Designing a minibinder against a DUF4468 domain-containing protein

The target is a DUF4468 domain-containing protein from Ignavibacteriota.

Target sequence: MKYIYFLLLLSGLVTAQTNTANWKPIYDAGGQSLYIDVEDLSRFTGDDVYVWARQKFSIPIVIETISEKIHYALTYYLINKKLQRYSMLEVIYYDEDFNVLKSFSYNRKSTNEGYQYNYPILKGSDVEMILNKCMEYIPNEKK

Starting binder sequence: MKRVIRIEDDDEELELPLSEDFEVELKSEDLSVRIRKSGDELSARVNGVSITAGDDSRGFAHALQHLAPDVQFELVEN

Predicted starting complex, target first:
Amino acid sequence: MKYIYFLLLLSGLVTAQTNTANWKPIYDAGGQSLYIDVEDLSRFTGDDVYVWARQKFSIPIVIETISEKIHYALTYYLINKKLQRYSMLEVIYYDEDFNVLKSFSYNRKSTNEGYQYNYPILKGSDVEMILNKCMEYIPNEKK
Amino acid sequence: MKRVIRIEDDDEELELPLSEDFEVELKSEDLSVRIRKSGDELSARVNGVSITAGDDSRGFAHALQHLAPDVQFELVEN
Repeated sequence: MKYIYFLLLLSGLVTAQTNTANWKPIYDAGGQSLYIDVEDLSRFTGDDVYVWARQKFSIPIVIETISEKIHYALTYYLINKKLQRYSMLEVIYYDEDFNVLKSFSYNRKSTNEGYQYNYPILKGSDVEMILNKCMEYIPNEKK
Repeated sequence: MKRVIRIEDDDEELELPLSEDFEVELKSEDLSVRIRKSGDELSARVNGVSITAGDDSRGFAHALQHLAPDVQFELVEN
């Protein structure tokens, strides 16, 4: 009885990670795409939004220190709606079959609240489109 | 619509129009970046690490940003 419970929890954890995502397109054309996972976005009613973005490359990216061609990247963004700034918290590179090639985690530059968001959101950038898409799934708190 | 790779740090900004070929080098104490566009081929070297991306300018900018996170590299469309 305990072993069955343990096995189900382990399988459930892995399955939950793969089955909880709800990917919505920002663009998907010409062999390249950008999706965001909107599954849990409705909870981000404050200034910060945390979101995974999934990017497919039209031509696989080659980085010398990674032995296989990179077909997909998942990026975990922290985006502040009020300050219009963001940071990349994690990047995961994948091959054509969605096997992990390499993953990277980033520290924030400073403990100062304004500086924990490394970059301004540039007009016409992918991050601007990402935030705009996120806002479609975040309920309006004010009435 | 005009696409550029925008490069920003604390004091400087640079735009590299994708309608043109270019070769640019950015150097500081801890960073050496060379960026090249030749026709439809985008390539770079970041602290000795080579990147090639073909014509995928979004992927190229993302890889630059990832490998040199103290500088902002983004594709911007106007």

All structures and binding outcomes here are computed predictions, and none was measured in an experiment.

1. R58→Y + F60→W. On the binder's helix, R58 hydrogen-bonds to target Y27 and Q32 and forms a salt bridge with target D126, while F60 grazes target I61. The pair is flagged as a possible no-op for predicted affinity, and the starting design stays. Y58 lies against target Y27, D126 and M129, and W60 finds no lasting contact. Aromatic packing may make up for the lost polar bonds.

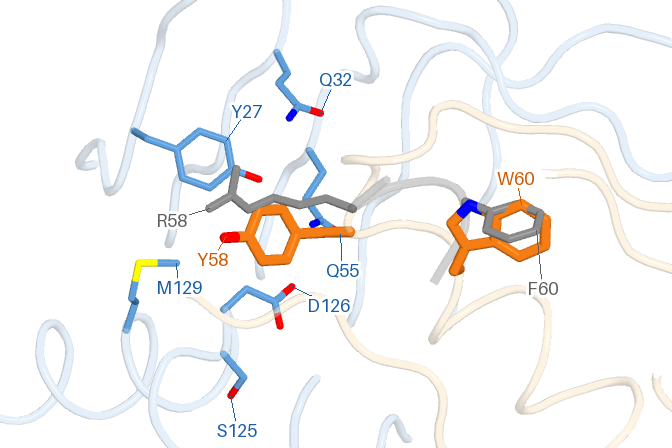
R58→Y + F60→W, with old side chains in gray, new ones in orange and target residues, including Y27, Q32, D126 and M129, in blue. The close-ups each come from a single predicted structure, whose polar contacts are dashed; the discussion ignores those that don't recur across predictions.

2. D70→N + L75→D. Binder loop residue D70 brushes target K109, and L75, on the last strand, skims target G124, S125 and D126. This variant is flagged as probably looser in predicted binding than the start, and is dropped. N70 has no stable partner, and D75 only just reaches target G124. Aspartate suits strands poorly and may unsettle this one.

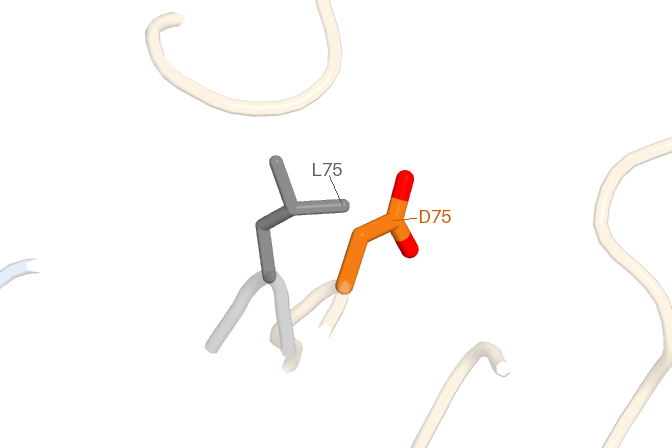
L75→D, with no target residue near enough to be drawn.

3. T52→K + L75→Y. Binder T52 pairs its strand backbone with target V62, and L75 lightly touches target G124 to D126. If these mutations are introduced, binding is predicted to improve, so both are carried forward. The new residues keep the same contacts, while binder D56 gains a hydrogen bond to target Q32 and binder V76 meets target S125. The benefit may be indirect, and neither mutation can be credited alone.

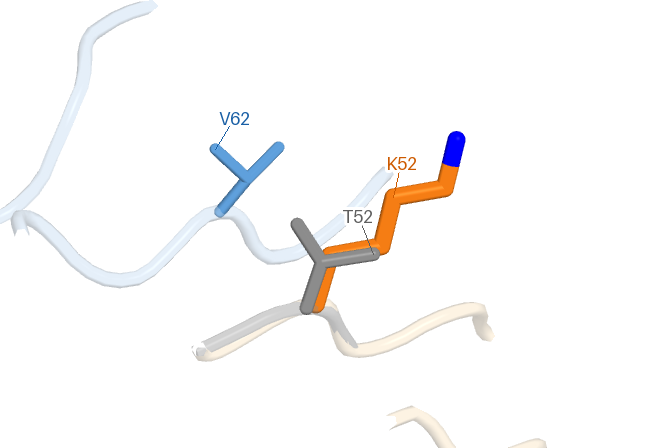
T52→K beside target V62.

4. A63→P + E77→D. Binder A63, within the helix, grazes target I63 and Y93, and binder E77 shares a backbone hydrogen bond with target G124. Checked in silico, this looks like a large downgrade from variant 3, which stays. D77 keeps the backbone bond, and P63 makes only faint contact. Proline may distort the helix, or aspartate may weaken the last strand.

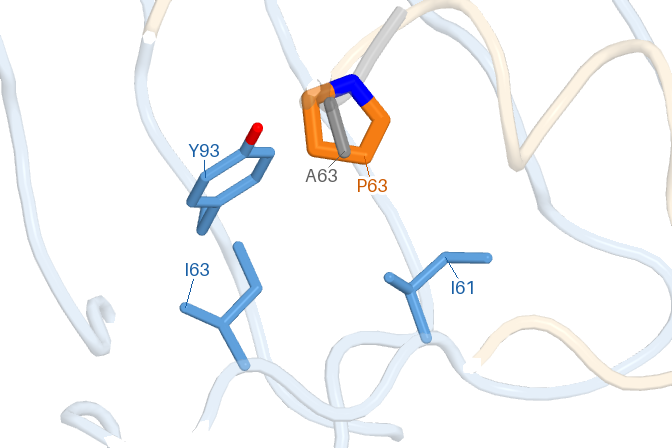
A63→P near target I61, I63 and Y93.

5. I51→M + E77→R. Binder strand residue I51 skims target I61 to I63, and E77 bonds to the backbone of target G124. After these mutations, the binder is predicted to hold on far more loosely than the best design so far, and both are dropped. Yet M51 packs against target I63, and R77 adds a salt bridge to target D126 and contact with target M129. Binder D56 loses contacts with target F57 and S58, which may offset those gains but does not readily explain so large a fall.

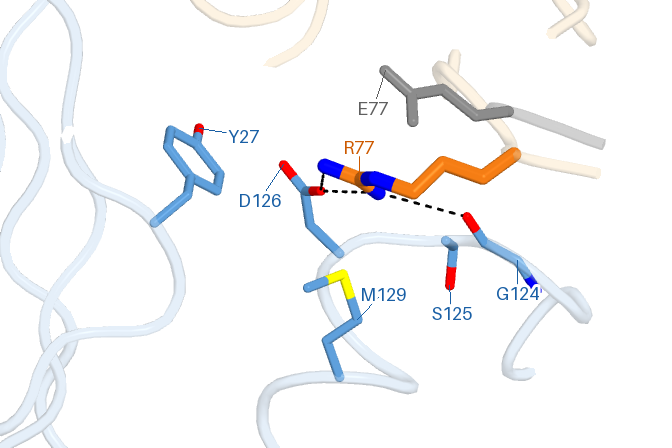
E77→R with target Y27, G124, S125, D126 and M129.

6. V49→L + A63→G. Binder strand residue V49 rests on target T65, and A63 brushes target I63 and Y93. The computed annotation is affinity-neutral, so variant 3 stays. L49 still rests on target T65, while G63 has no steady contact. Position 49 seems to have room for a larger side chain, and the methyl group at 63 appears dispensable.

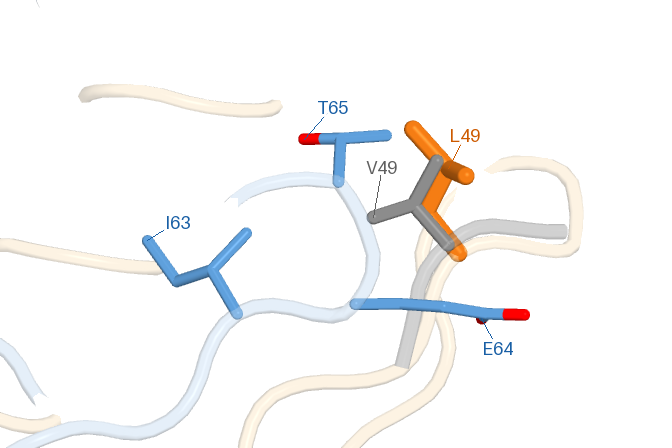
V49→L beside target I63, E64 and T65.

7. H66→P + V76→I. Binder H66 sits among target Y93, F104 and Y106, hydrogen-bonding to the tyrosines, and binder V76 lies on target L122, G124 and S125. The flag here is for little or no change in predicted affinity, and neither mutation is kept. P66 packs against target V91 and F104 and retains a backbone bond to target Y106, while I76 preserves valine's contacts. Proline may be easier to accommodate near the helix's end than at position 63.

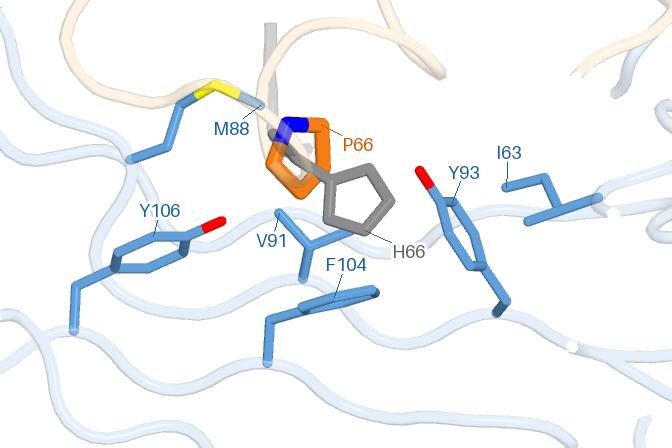
H66→P with target V91, Y93, F104 and Y106.

8. D56→L + E77→D. Binder loop residue D56 hydrogen-bonds to target Q32 and S58 and leans on target F57, while E77 pairs with target G124. This variant is flagged as probably much looser in modelled binding than the best design so far, and is discarded. L56 loses all steady contact, whereas D77 keeps its backbone bond. Leucine's side chain cannot accept hydrogen bonds, a likely cost, although E77→D also appears in variant 4 and may share the blame.

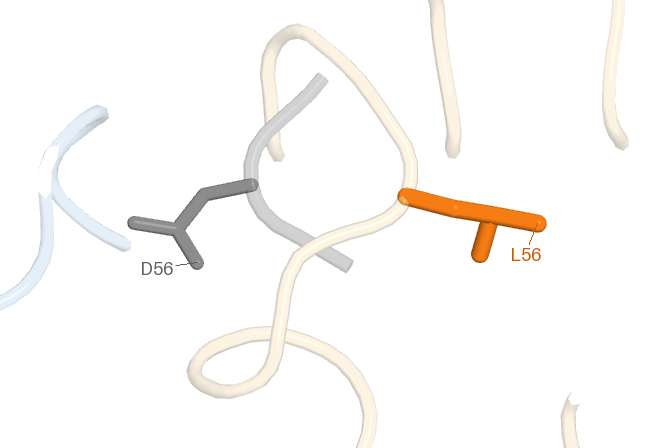
D56→L, with the old binder laid onto the new pose and no target residue near enough to be drawn.

9. F60→L + E77→P. Binder F60 only grazes target I61, and E77 holds target G124 through its backbone. If this pair is introduced, binding is expected to weaken, so it is left out. L60 has no lasting contact, and P77 loses the backbone bond. Proline lacks an amide hydrogen, which plausibly breaks that pairing, though the smaller residue at 60 could also matter.

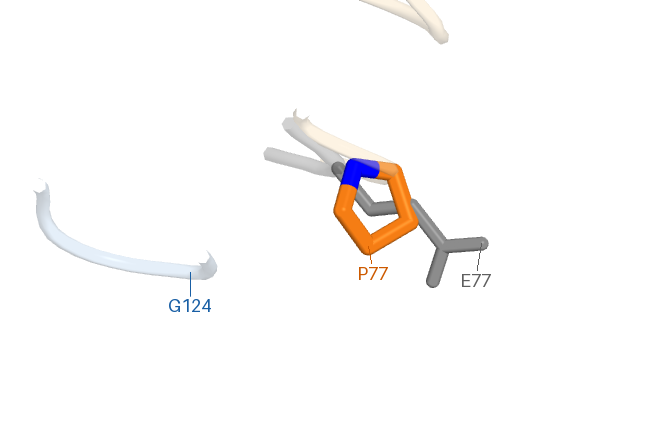
E77→P beside target G124.

10. A63→S + E77→Q. Binder A63 lightly touches target I63 and Y93, and E77 makes its backbone bond to target G124. Checked in silico, this looks like a wash, and variant 3 stays. S63 remains at the margin of contact, and Q77 keeps the bond. Position 63 seems to accept small residues, and position 77 apparently needs no negative charge.

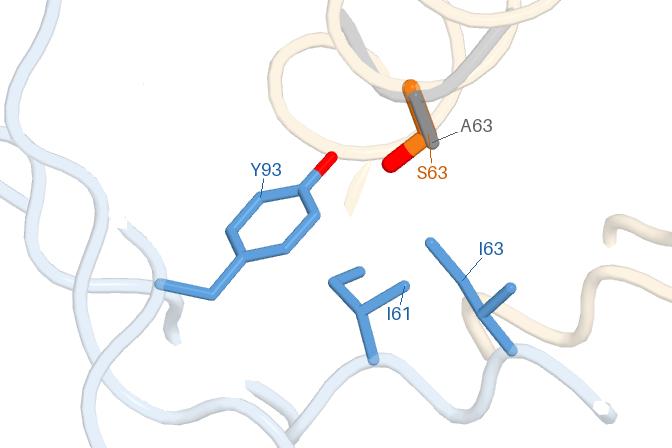
A63→S near target I61, I63 and Y93.

11. Q65→M + E74→F. Binder helix residue Q65 packs against target M88 and Y119, hydrogen-bonding to the latter. Binder strand residue E74 hydrogen-bonds to target Y86 and lies against it and target L122. After these mutations, the modelled grip is far looser than that of the best design so far, and both are dropped. M65 keeps the packing without the bond, and F74 retains only target L122. Losing both links to the target's tyrosines is a likely cause.

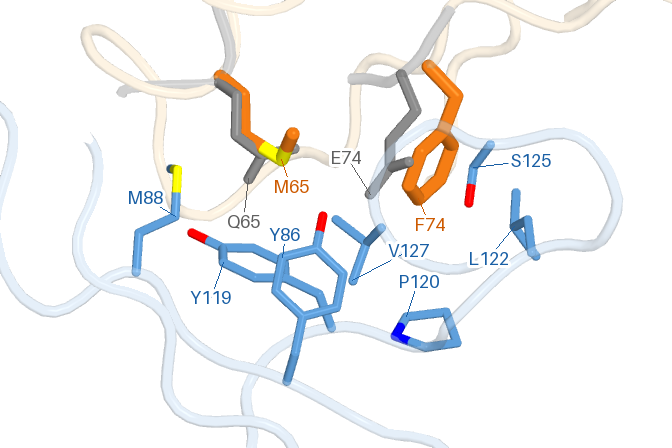
Q65→M + E74→F with target Y86, M88, Y119, P120 and L122.

12. A53→R + L67→V. Binder strand residue A53 brushes target I59 and I61, and helix residue L67 rests on target I63. The computed annotation is strongly affinity-reducing, so neither is kept. R53 packs against target I59 and I61 and bonds to the target backbone at I59 and P60, while V67 still meets target I63. Binder D56, however, loses target Q32 and F57. Arginine may crowd that loop, or valine may suit the helix poorly.

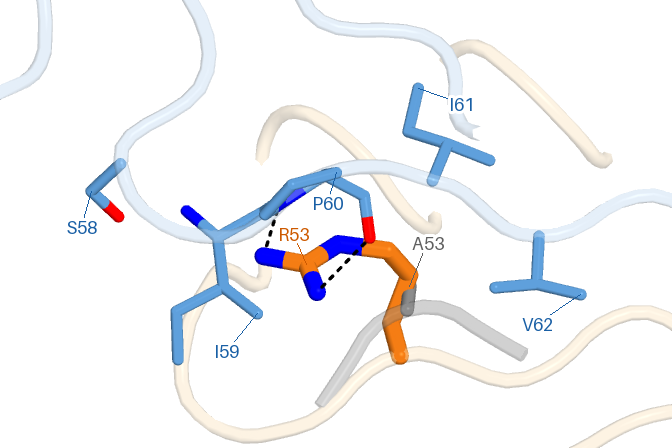
A53→R along target S58, I59, P60, I61 and V62.

13. E8→S + D55→Y. Binder E8, on the first strand, touches target L122, and loop residue D55 skims target S58 and I59. The pair is flagged as possibly making no difference to predicted affinity, and variant 3 stays. S8 loses its contact, while Y55 settles on target I59. The loss and gain may cancel, or both may be minor.

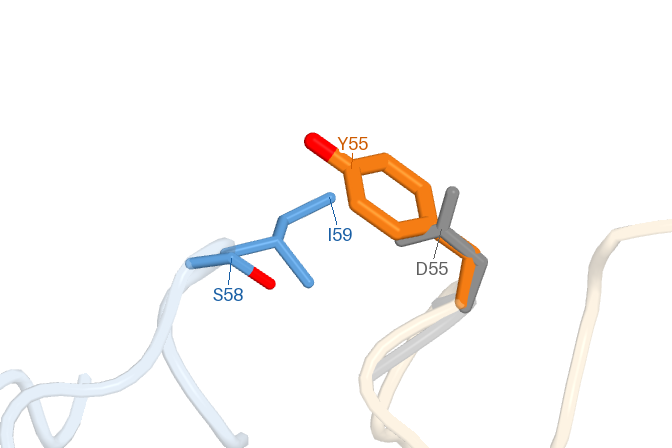
D55→Y beside target S58 and I59.

14. Q65→F + H66→L. Binder Q65 contacts target M88 and Y119, and H66 contacts target Y93, F104 and Y106, with hydrogen bonds to the tyrosines. This variant is flagged as probably indistinguishable in predicted binding from the best design so far, and is not adopted. F65 and L66 keep the packing without the side-chain bonds, and L66 adds target V91. Nonpolar bulk seems sufficient on this patch, which shifts suspicion in variant 11 toward E74→F.

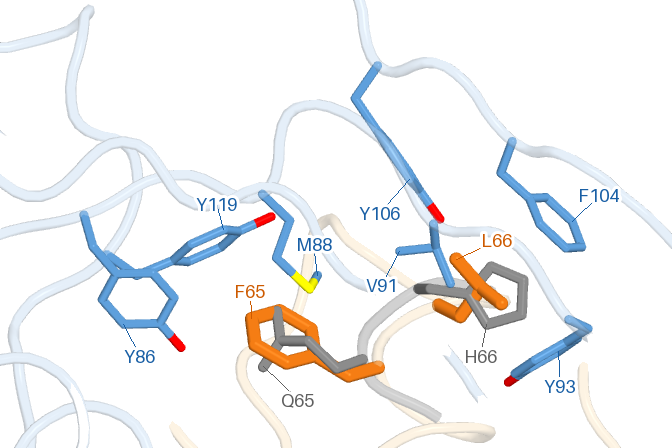
Q65→F + H66→L with target M88, V91, Y93, F104, Y106 and Y119.

15. E8→I + P69→R. Binder E8 lies against target L122, and loop residue P69 bonds through its backbone to target Y119. If these mutations are introduced, binding is predicted to improve, and this becomes the best design so far. I8 keeps target L122, and R69 retains the backbone bond while packing against target Y106. Isoleucine is a natural partner for leucine, and arginine can lie along an aromatic ring, so either or both may help.

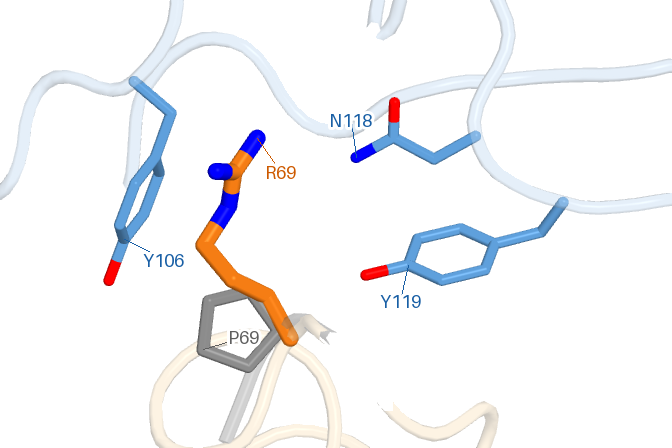
P69→R with target Y106, N118 and Y119.

16. H62→Q + V76→R. Binder helix residue H62 hydrogen-bonds to target Q55 and T75 and presses on target M88 and V91, while V76 covers target L122 and G124. Checked in silico, this looks like a downgrade from variant 15, which stays. Q62 only brushes target Q55 and D126, and R76 just reaches target K123. Both sites lose their packing, suggesting that these flexible polar chains fit less well than the ring and the branched hydrophobe they replace.

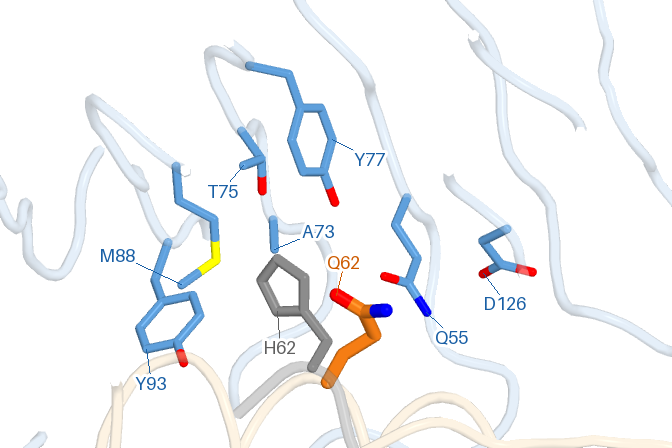
H62→Q with target Q55, T75, M88, Y93 and D126.

17. D55→Y + Q72→W. Binder D55 grazes target S58 and I59. Binder strand residue Q72 fits against target Y119, P120 and L122 and bonds to the backbone of that proline. After these mutations, the binder is expected to hold on more loosely than the best design so far, so both are dropped. Y55 meets target I59, and W72 keeps only target Y119. Since D55→Y is tolerated in variant 13, the lost glutamine contacts are the likelier cause.

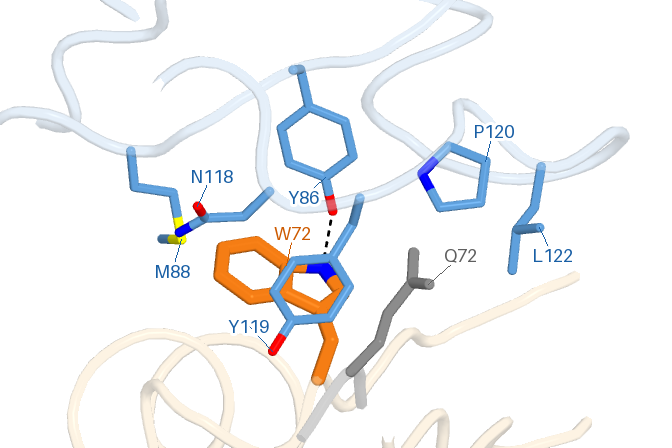
Q72→W with target Y86, Y119, P120 and L122.

18. D56→N + E74→P. Binder D56 engages target Q32, F57 and S58, and E74 engages target Y86 and L122. The computed annotation is strongly affinity-reducing, and variant 15 stays. The binder shifts on the target, N56 moves over to target I59, and P74 has no lasting contact. Disturbing both polar anchors, with a proline placed in a strand, probably unseats the binder, though the two effects cannot be separated.

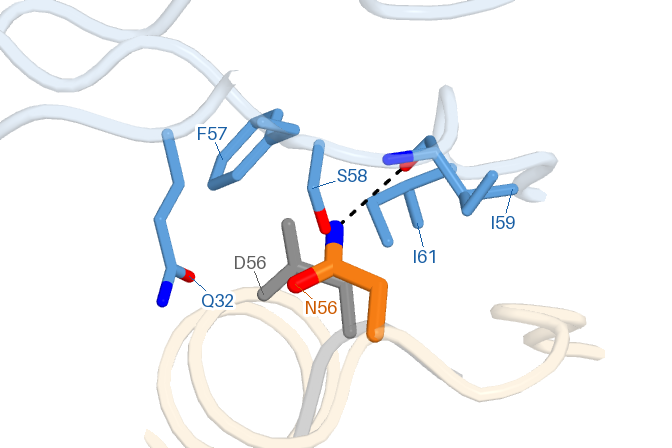
D56→N with target Q32, F57, S58, I59 and I61.

The best design overall is variant 15, which carries E8→I + T52→K + P69→R + L75→Y and is predicted to bind far better than the start.

Final binder sequence: MKRVIRIIDDDEELELPLSEDFEVELKSEDLSVRIRKSGDELSARVNGVSIKAGDDSRGFAHALQHLARDVQFEYVEN

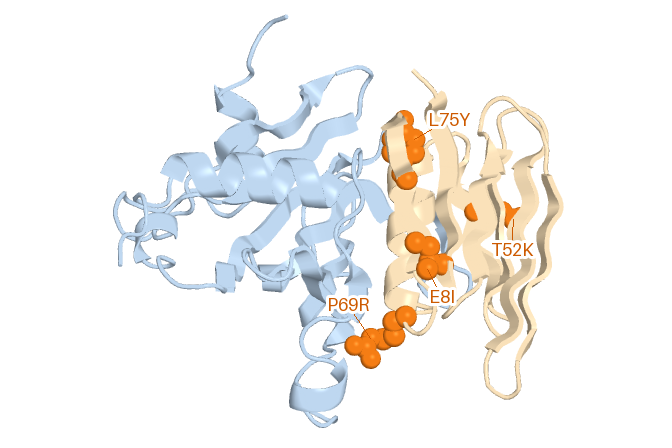
The whole final complex, with the target in pale blue, the binder in pale orange and side chains that differ from the start as orange spheres.

The predictions favor a binder that keeps its backbone pairing, from positions 50 and 52 to target E64 and V62 and from position 77 to target G124. They also favor a set of polar anchors: binder D56 at target Q32 and S58, H62 at target Q55 and T75, Q72 at target P120, and E74 at target Y86. Because the mutations come in pairs, each residue's importance remains an inference.

Around target L122, the favored binder side chains are branched and hydrophobic, with isoleucine at 8 and valine or isoleucine at 76. Binder positions 58, 65 and 66 appear able to trade hydrogen bonds for nonpolar packing, and position 63 suits a small residue. The favored design also has arginine at 69 against target Y106, along with lysine at 52 and tyrosine at 75, whose own contacts do not explain the gain.

The predictions argue against replacing the polar anchors, against proline at binder 63, 74 or 77, against aspartate at 75 or 77, and against arginine at 76. They also caution against judging a mutation by its new contacts: arginine at 53 or 77 adds contacts, yet each belongs to a variant that loosens the hold of binder D56 and is predicted to bind far more weakly.